Q: The target is Immunity protein 10 of a polymorphic toxin system from Undibacterium: MIIQFSASEAAMDTEYETVTTGVTNGEEYLLFQRHEIHGDEDDTGVYIEYQDQCQAGENIVASVSLSRNLLTVILAAPLYQRKEISSFEICLNISDAQFTALRQGLEFTFWDRMDQLLIVE

The starting nanobody, numbered sequentially along its chain, is: EVQLVESGGGLVQPGGSLRLSCAASGSIYRIDITAWYRQAPGKGRELVAGILGERYIKYADSVKGRFTISRDNAKNTLYLQMNSLRPEDTAVYYCAFMVQLLDSENPTFYWGQGTLVTVSS

This is the structural model for those sequences.
Amino acid sequence: MIIQFSASEAAMDTEYETVTTGVTNGEEYLLFQRHEIHGDEDDTGVYIEYQDQCQAGENIVASVSLSRNLLTVILAAPLYQRKEISSFEICLNISDAQFTALRQGLEFTFWDRMDQLLIVE
Amino acid sequence: EVQLVESGGGLVQPGGSLRLSCAASGSIYRIDITAWYRQAPGKGRELVAGILGERYIKYADSVKGRFTISRDNAKNTLYLQMNSLRPEDTAVYYCAFMVQLLDSENPTFYWGQGTLVTVSS
Repeated sequence: MIIQFSASEAAMDTEYETVTTGVTNGEEYLLFQRHEIHGDEDDTGVYIEYQDQCQAGENIVASVSLSRNLLTVILAAPLYQRKEISSFEICLNISDAQFTALRQGLEFTFWDRMDQLLIVE
Repeated sequence: EVQLVESGGGLVQPGGSLRLSCAASGSIYRIDITAWYRQAPGKGRELVAGILGERYIKYADSVKGRFTISRDNAKNTLYLQMNSLRPEDTAVYYCAFMVQLLDSENPTFYWGQGTLVTVSS
């Protein structure tokens, strides 16, 4: 199942040593989280969440493709709940500043697995 | 703005060694990530080694025990010591700095121009 929605906002935010990057239209959201890590045993990798913490997973993203107007996310493994979801296609109706924040947040999130992130110019 | 100057690539025989350097210039407030990536023809850009924050170091499994990453914070210079080189290490090597500038709210990735490393008999 492919989840499709249009996002009107995107942001990157850092609190409590966690970088959160997400898109939303005020009713639906998709977000990623990546910890700022101290020590090598605490790296949990890439967290993704759709709408609810029960619809989430760690290290389940196969690829992310980002262009100015489209975010595509393909899962390699299912979310904890809603296991029928295999991918997301999100139209981006966001400002240039928000797009820059989204790109920067994804680059941090995937810093050690950049082959999973494709930025389309 | 930040500028990265890479050096140290070249042609070397299998079993040889190279040391890559990457010097960053500019008004850097905080360094979040410094890393070496490589890209072989027809493949994505993969992490070779990286430093998150001040001391968390991650290596690709294929280079552990052979490559050593280090950084001189006084000079904002990142190094990669590559020993026991193999033909499969042939790639363009890129340094990257994800840094917070004094006048920016979000950190930004800056990329070097790339330096070719060829390992061939």

A: All structures and binding effects here are model predictions, not experimental findings.

Q: What does F109→Q do in the binder's CDR3?

A: Predicted affinity is essentially unchanged. Phenylalanine rests against the target's E107 and M114. Glutamine gives up M114 but hydrogen-bonds to the backbone of the target's Q104, perhaps an even trade. The starting design remains the running best.

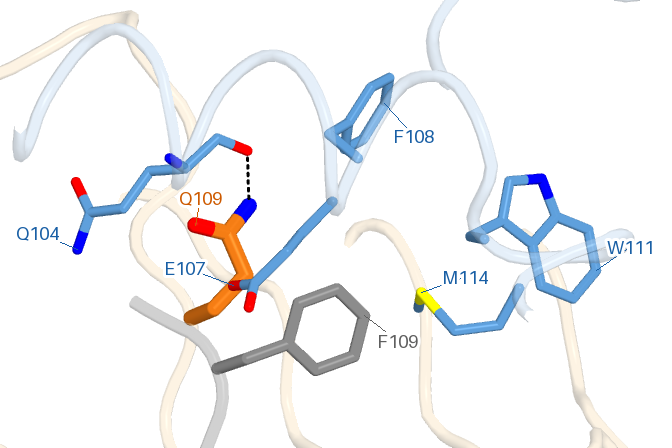
F109→Q near target Q104, E107 and M114, with the old side chain gray, the new one orange and target residues blue. Here and below, any dashes link polar atoms that lie close in one sampled model; a bond that most other predictions lack is treated as absent in the text.

Q: And Y56→F in CDR2 with N106→A + F109→Y in CDR3?

A: This variant is predicted to bind far more weakly. The original residues touch the target's I37 and D40, M12, and E107 and M114, respectively. No reliable pose emerges, and the three effects cannot be separated.

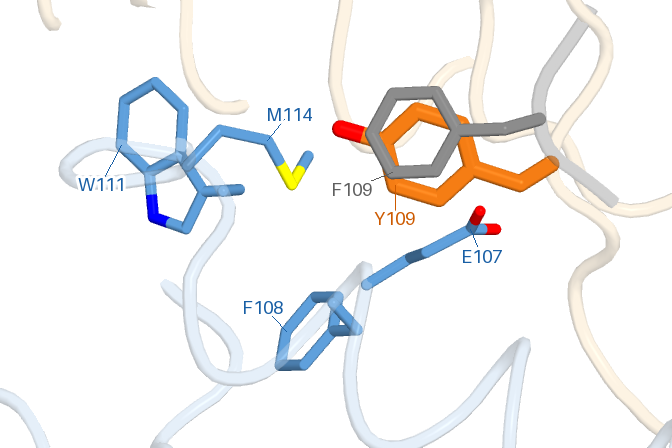
F109→Y beside target E107, F108, W111 and M114.

Q: What about F109→R?

A: Predicted affinity rises. Arginine keeps phenylalanine's contacts with the target's E107 and M114 and adds a salt bridge to E107. A long stem ending in a positive charge seems to suit this partly greasy, partly acidic site. This becomes the running best.

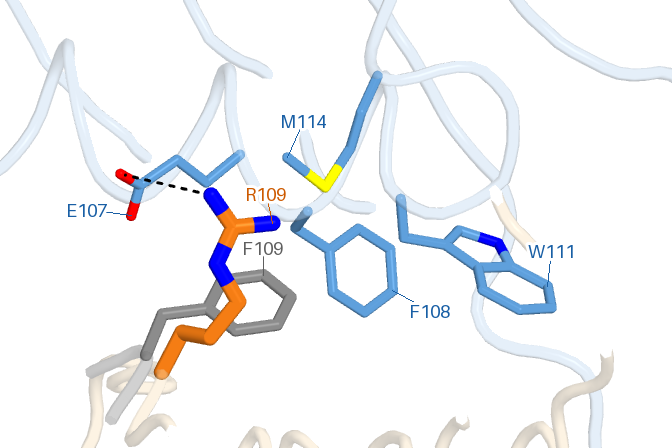
F109→R with target E107 and M114.

Q: How does P107→A fare in CDR3?

A: It is predicted to destabilize the complex severely. Proline lies against the target's M12, while the alanine variant cannot be placed with confidence. Alanine may offer too little nonpolar surface.

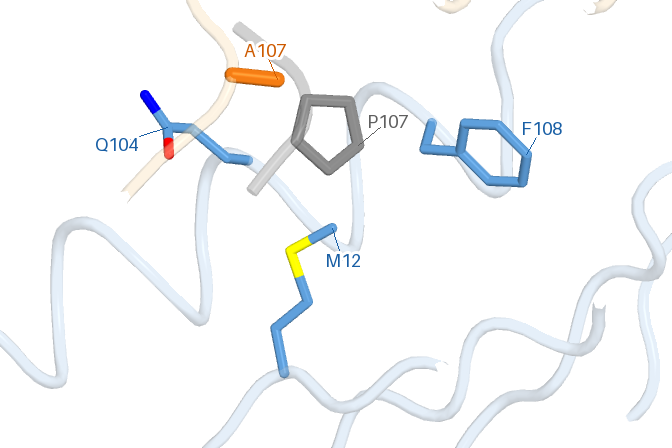
P107→A near target M12, Q104 and F108.

Q: What happens with G50→I in CDR2?

A: Predicted affinity falls sharply. Glycine only grazes the target's W111, and isoleucine yields no dependable pose. There may be no room for a side chain beside that ring.

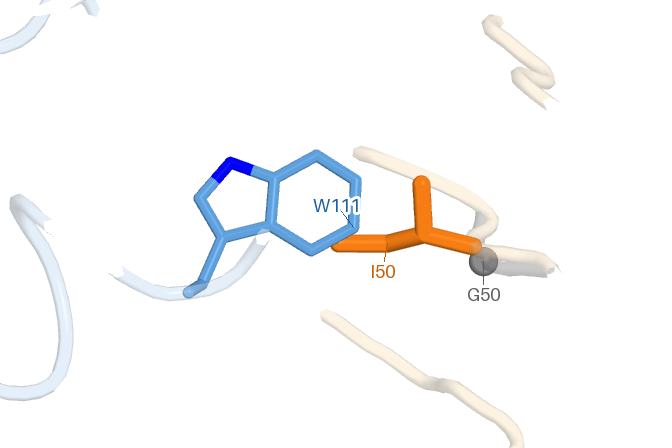
G50→I beside target W111, overlaid on the earlier design's pose.

Q: And R109→Y?

A: The variant is predicted to bind much more weakly. Tyrosine still meets the target's E107 and M114 but cannot form the salt bridge, which probably explains part of the drop. The binder's N106 also loses the target's M12.

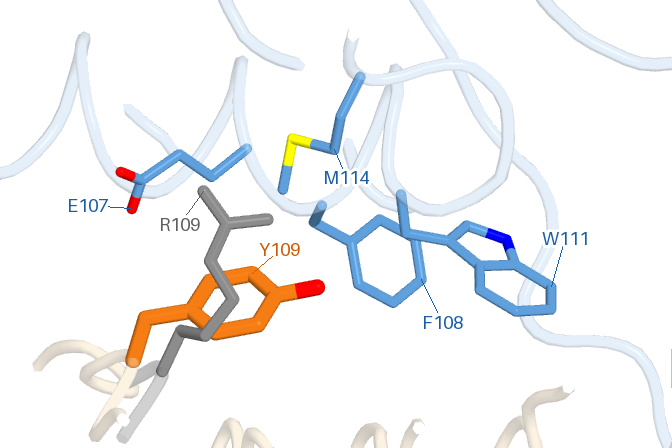
R109→Y with target E107 and M114.

Q: What about L52→I + K58→L in CDR2 with M98→G in CDR3?

A: Together they are predicted to destabilize the complex greatly. In the running best, L52 touches the target's I37 and F108, K58 pairs with its D112, and M98 lies against its E107 and F108. The variant's pose is uncertain, and no single substitution can be blamed.

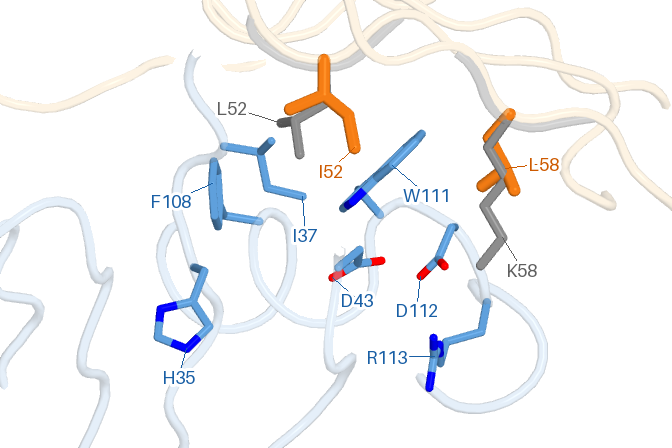
L52→I + K58→L near target I37, F108 and D112, overlaid on the earlier design's pose.

Q: What does L52→D do?

A: Predicted affinity falls. Leucine contacts the target's I37 and F108. Aspartate keeps I37, hydrogen-bonds to its backbone and exchanges F108 for W111, while the binder's T108 loses its hydrogen bond to the target's Q104. Such a short acid may sit uncomfortably close to these nonpolar residues.

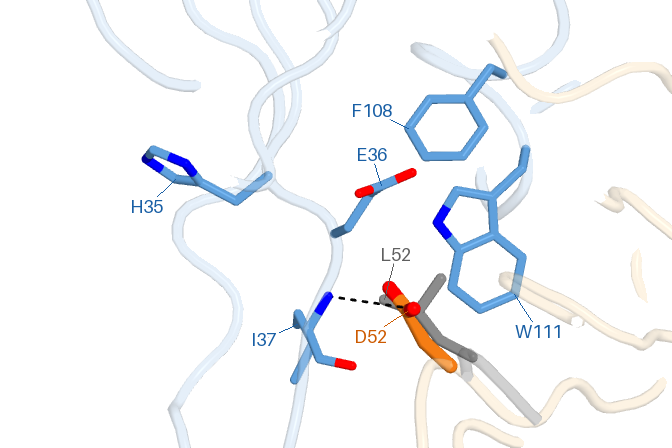
L52→D among target I37, F108 and W111.

Q: And G50→N?

A: Predicted affinity drops steeply, and no trustworthy pose replaces glycine's light touch on the target's W111. Polar and nonpolar replacements fare alike, suggesting a need for space or for glycine's backbone flexibility.

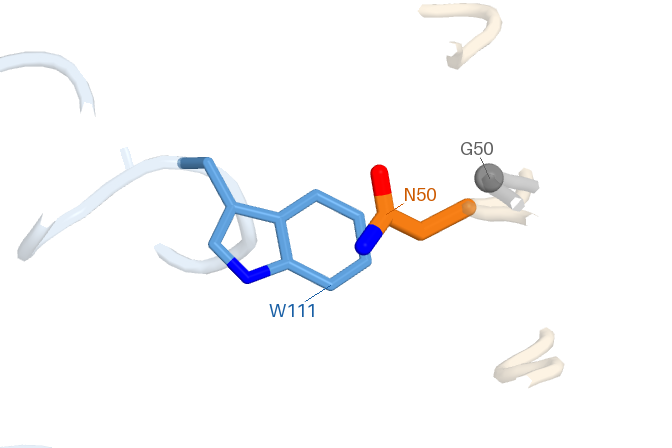
G50→N beside target W111, overlaid on the earlier design's pose.

Q: How about I33→S in CDR1?

A: It is predicted to bind far more weakly. Isoleucine nestles against the target's F108 and W111, whereas the serine variant has no settled placement. A small polar group probably covers those rings poorly.

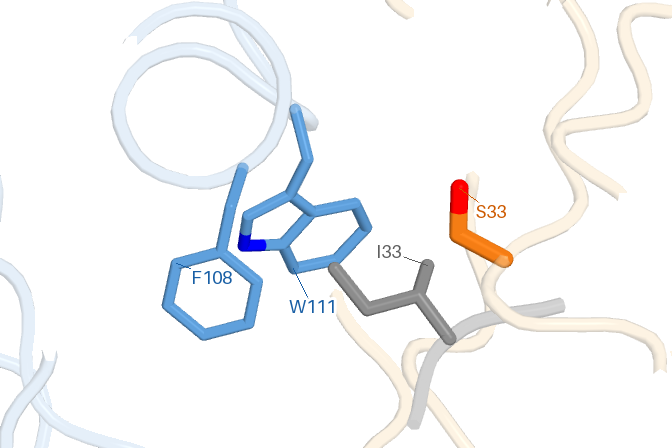
I33→S near target F108 and W111.

Q: What happens with R109→K?

A: Predicted affinity falls a long way. Lysine keeps the charge but only skims the target's E107 and M114, and the salt bridge disappears. Arginine's longer reach and broad, flat tip apparently matter too.

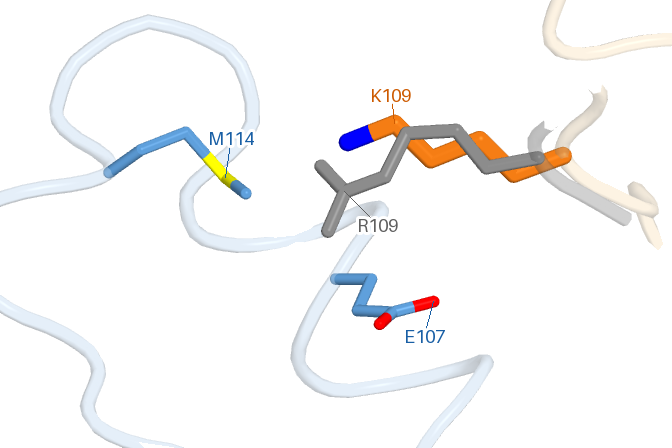
R109→K with target E107 and M114.

Q: And I33→L?

A: This is predicted to destabilize the complex strongly. Leucine touches the same target rings, F108 and W111, so its own contacts do not explain the result. The binder's M98 loses the target's E107 and the hydrogen bond to Q104 goes, hinting that different branching disturbs the wider fit.

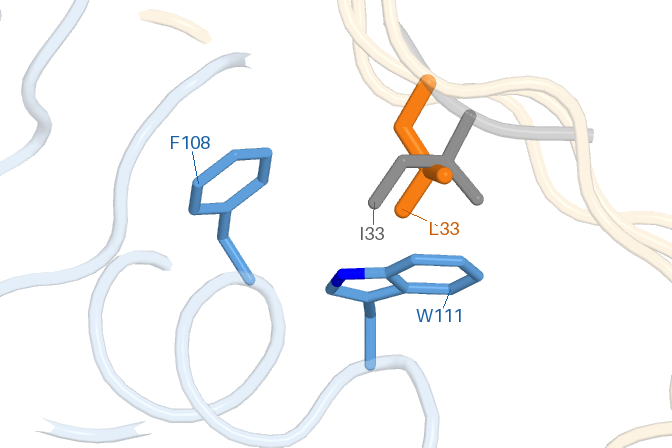
I33→L against target F108 and W111.

Q: What does M98→F do?

A: The variant is predicted to bind much more tightly. Phenylalanine retains methionine's contacts with the target's E107 and F108 and also reaches W111, plausibly filling the aromatic patch better. The binder's Q100 and N106 gain hydrogen bonds to the target's E36 and M12 backbone, though the bond to Q104 goes. F98 joins R109 in the running best.

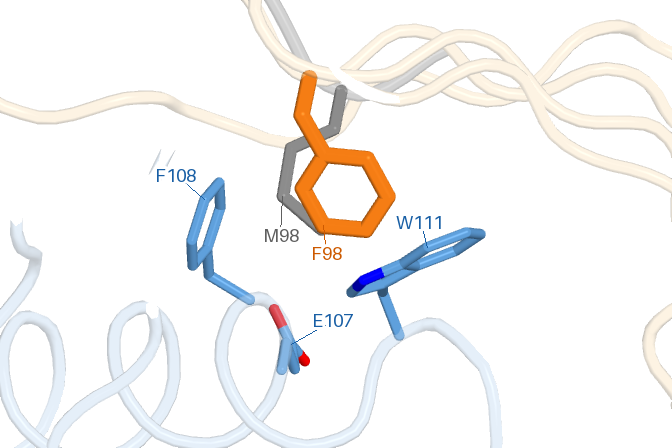
M98→F with target E107, F108 and W111.

Q: How does K58→Q fare?

A: Predicted affinity falls. Lysine forms a salt bridge with the target's D112, while neutral glutamine merely brushes D112 and W111. The bridge seems worth the repulsion from the target's nearby R113. The binder's R55 also loses its pairing with the target's D40.

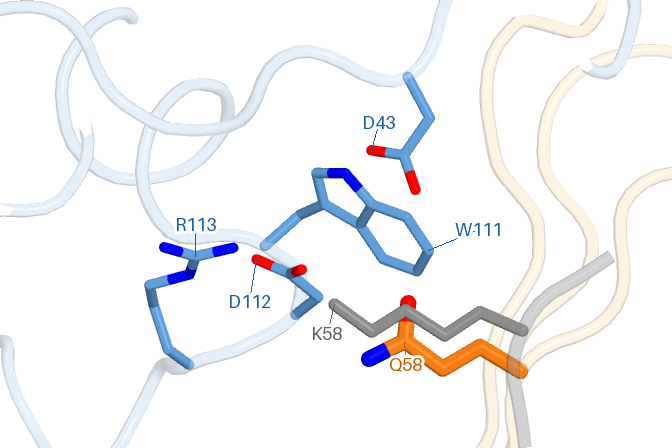
K58→Q near target W111, D112 and R113.

Q: What about E105→T in CDR3?

A: Predicted affinity holds about level. Glutamate sits near the target's like-charged D13, and threonine makes only glancing contact with its T14. The position appears peripheral, and the running best keeps E105.

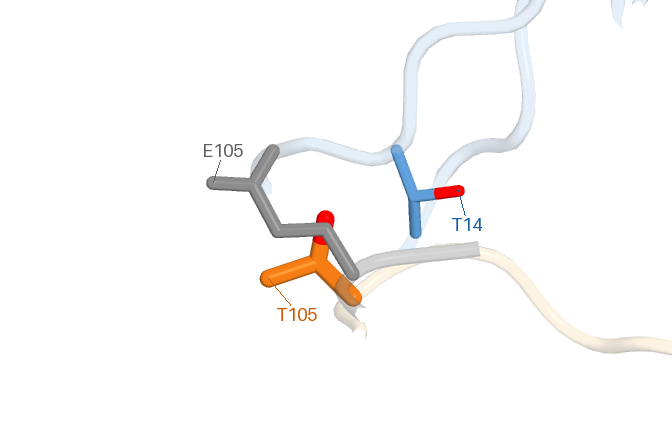
E105→T near target T14.

Q: And P107→R?

A: It is predicted to bind more weakly. Proline here touches the target's M12, V19 and F108. Arginine keeps only M12, adding a hydrogen bond to T14 and a salt bridge to E36, while the binder's D32 and Q100 lose E36. The polar gains apparently fail to repay the lost packing.

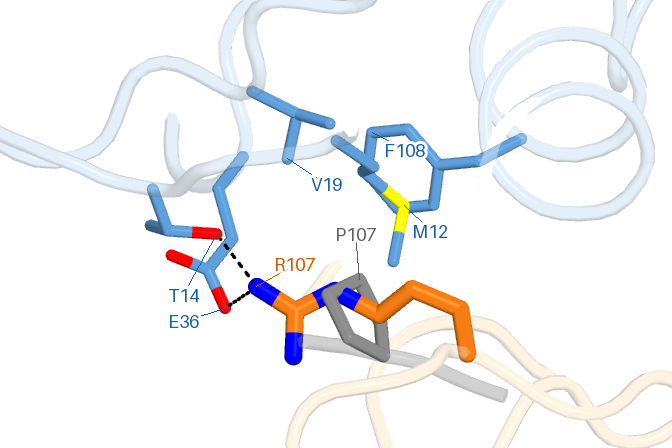
P107→R among target M12, T14, V19, E36 and F108.

Q: What happens with F98→Y?

A: Predicted affinity declines. Tyrosine keeps the target's F108 and W111 but loses E107. Its added hydroxyl may be awkward to accommodate in this largely nonpolar spot.

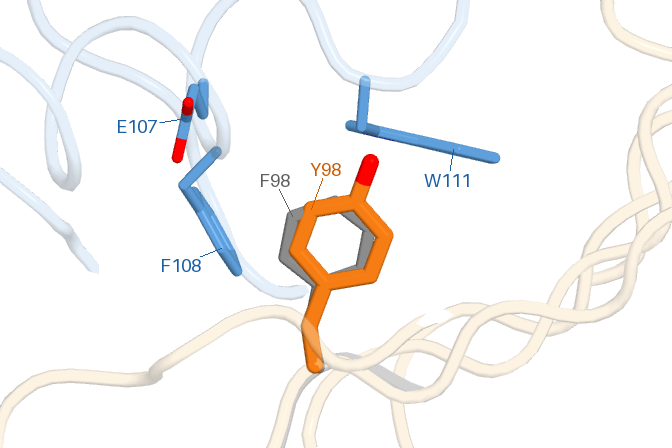
F98→Y with target E107, F108 and W111.

Q: And D32→Y in CDR1 with L52→E + P107→I?

A: The combination is predicted to stabilize the complex. Tyrosine removes a negative charge beside the target's E36, keeps that contact and reaches F108. Glutamate gives up leucine's contact with the target's W111 but keeps I37 and hydrogen-bonds to its backbone. Isoleucine retains proline's target partners, M12, V19 and F108, and adds T14. Elsewhere, the binder's N106 and T108 gain hydrogen bonds to the target's Q104, while its R55 and Q100 lose their bonds to D40 and E36. No substitution can be credited alone, and all three enter the running best.

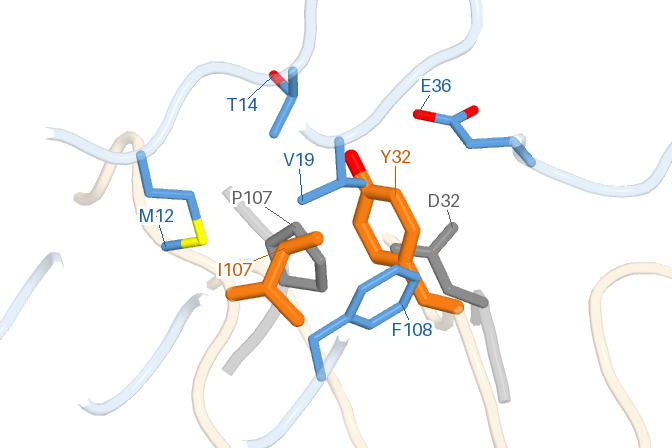
D32→Y + P107→I with target M12, T14, V19, E36 and F108.

Q: Which design is best overall?

A: The one carrying D32→Y + L52→E + M98→F + P107→I + F109→R. It has a confidently modelled interface and is predicted to bind far more tightly than the start.

Its sequence is: EVQLVESGGGLVQPGGSLRLSCAASGSIYRIYITAWYRQAPGKGRELVAGIEGERYIKYADSVKGRFTISRDNAKNTLYLQMNSLRPEDTAVYYCAFFVQLLDSENITRYWGQGTLVTVSS

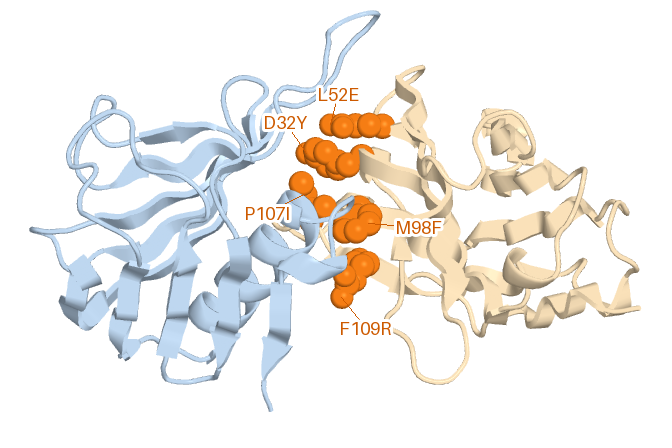
The final complex, with the target pale blue, the binder pale orange and side chains that differ from the start as orange spheres.

Q: What does this target want from a binder?

A: The predictions favor close nonpolar packing on the target's F108 and W111, supplied by isoleucine at binder position 33 and phenylalanine at 98, with glycine at 50. The framework helps, with the binder's L47 against W111 and its Y37 bonded to that residue's backbone. Binder position 107 appears to want nonpolar bulk toward the target's M12 and V19.

Around this core, they favor arginine at binder position 109 for the target's E107, and lysine at 58 for its D112. The binder's Y32 and E52 suit the target's E36–I37 loop in the final model, though, like I107, they are supported only in combination.

The predictions argue against side chains at binder position 50, serine or leucine at 33, aspartate at 52, glutamine at 58, and alanine or arginine at 107. Even similar residues, such as tyrosine for F98 or lysine for R109, lower predicted affinity, so shape seems to matter alongside chemical class.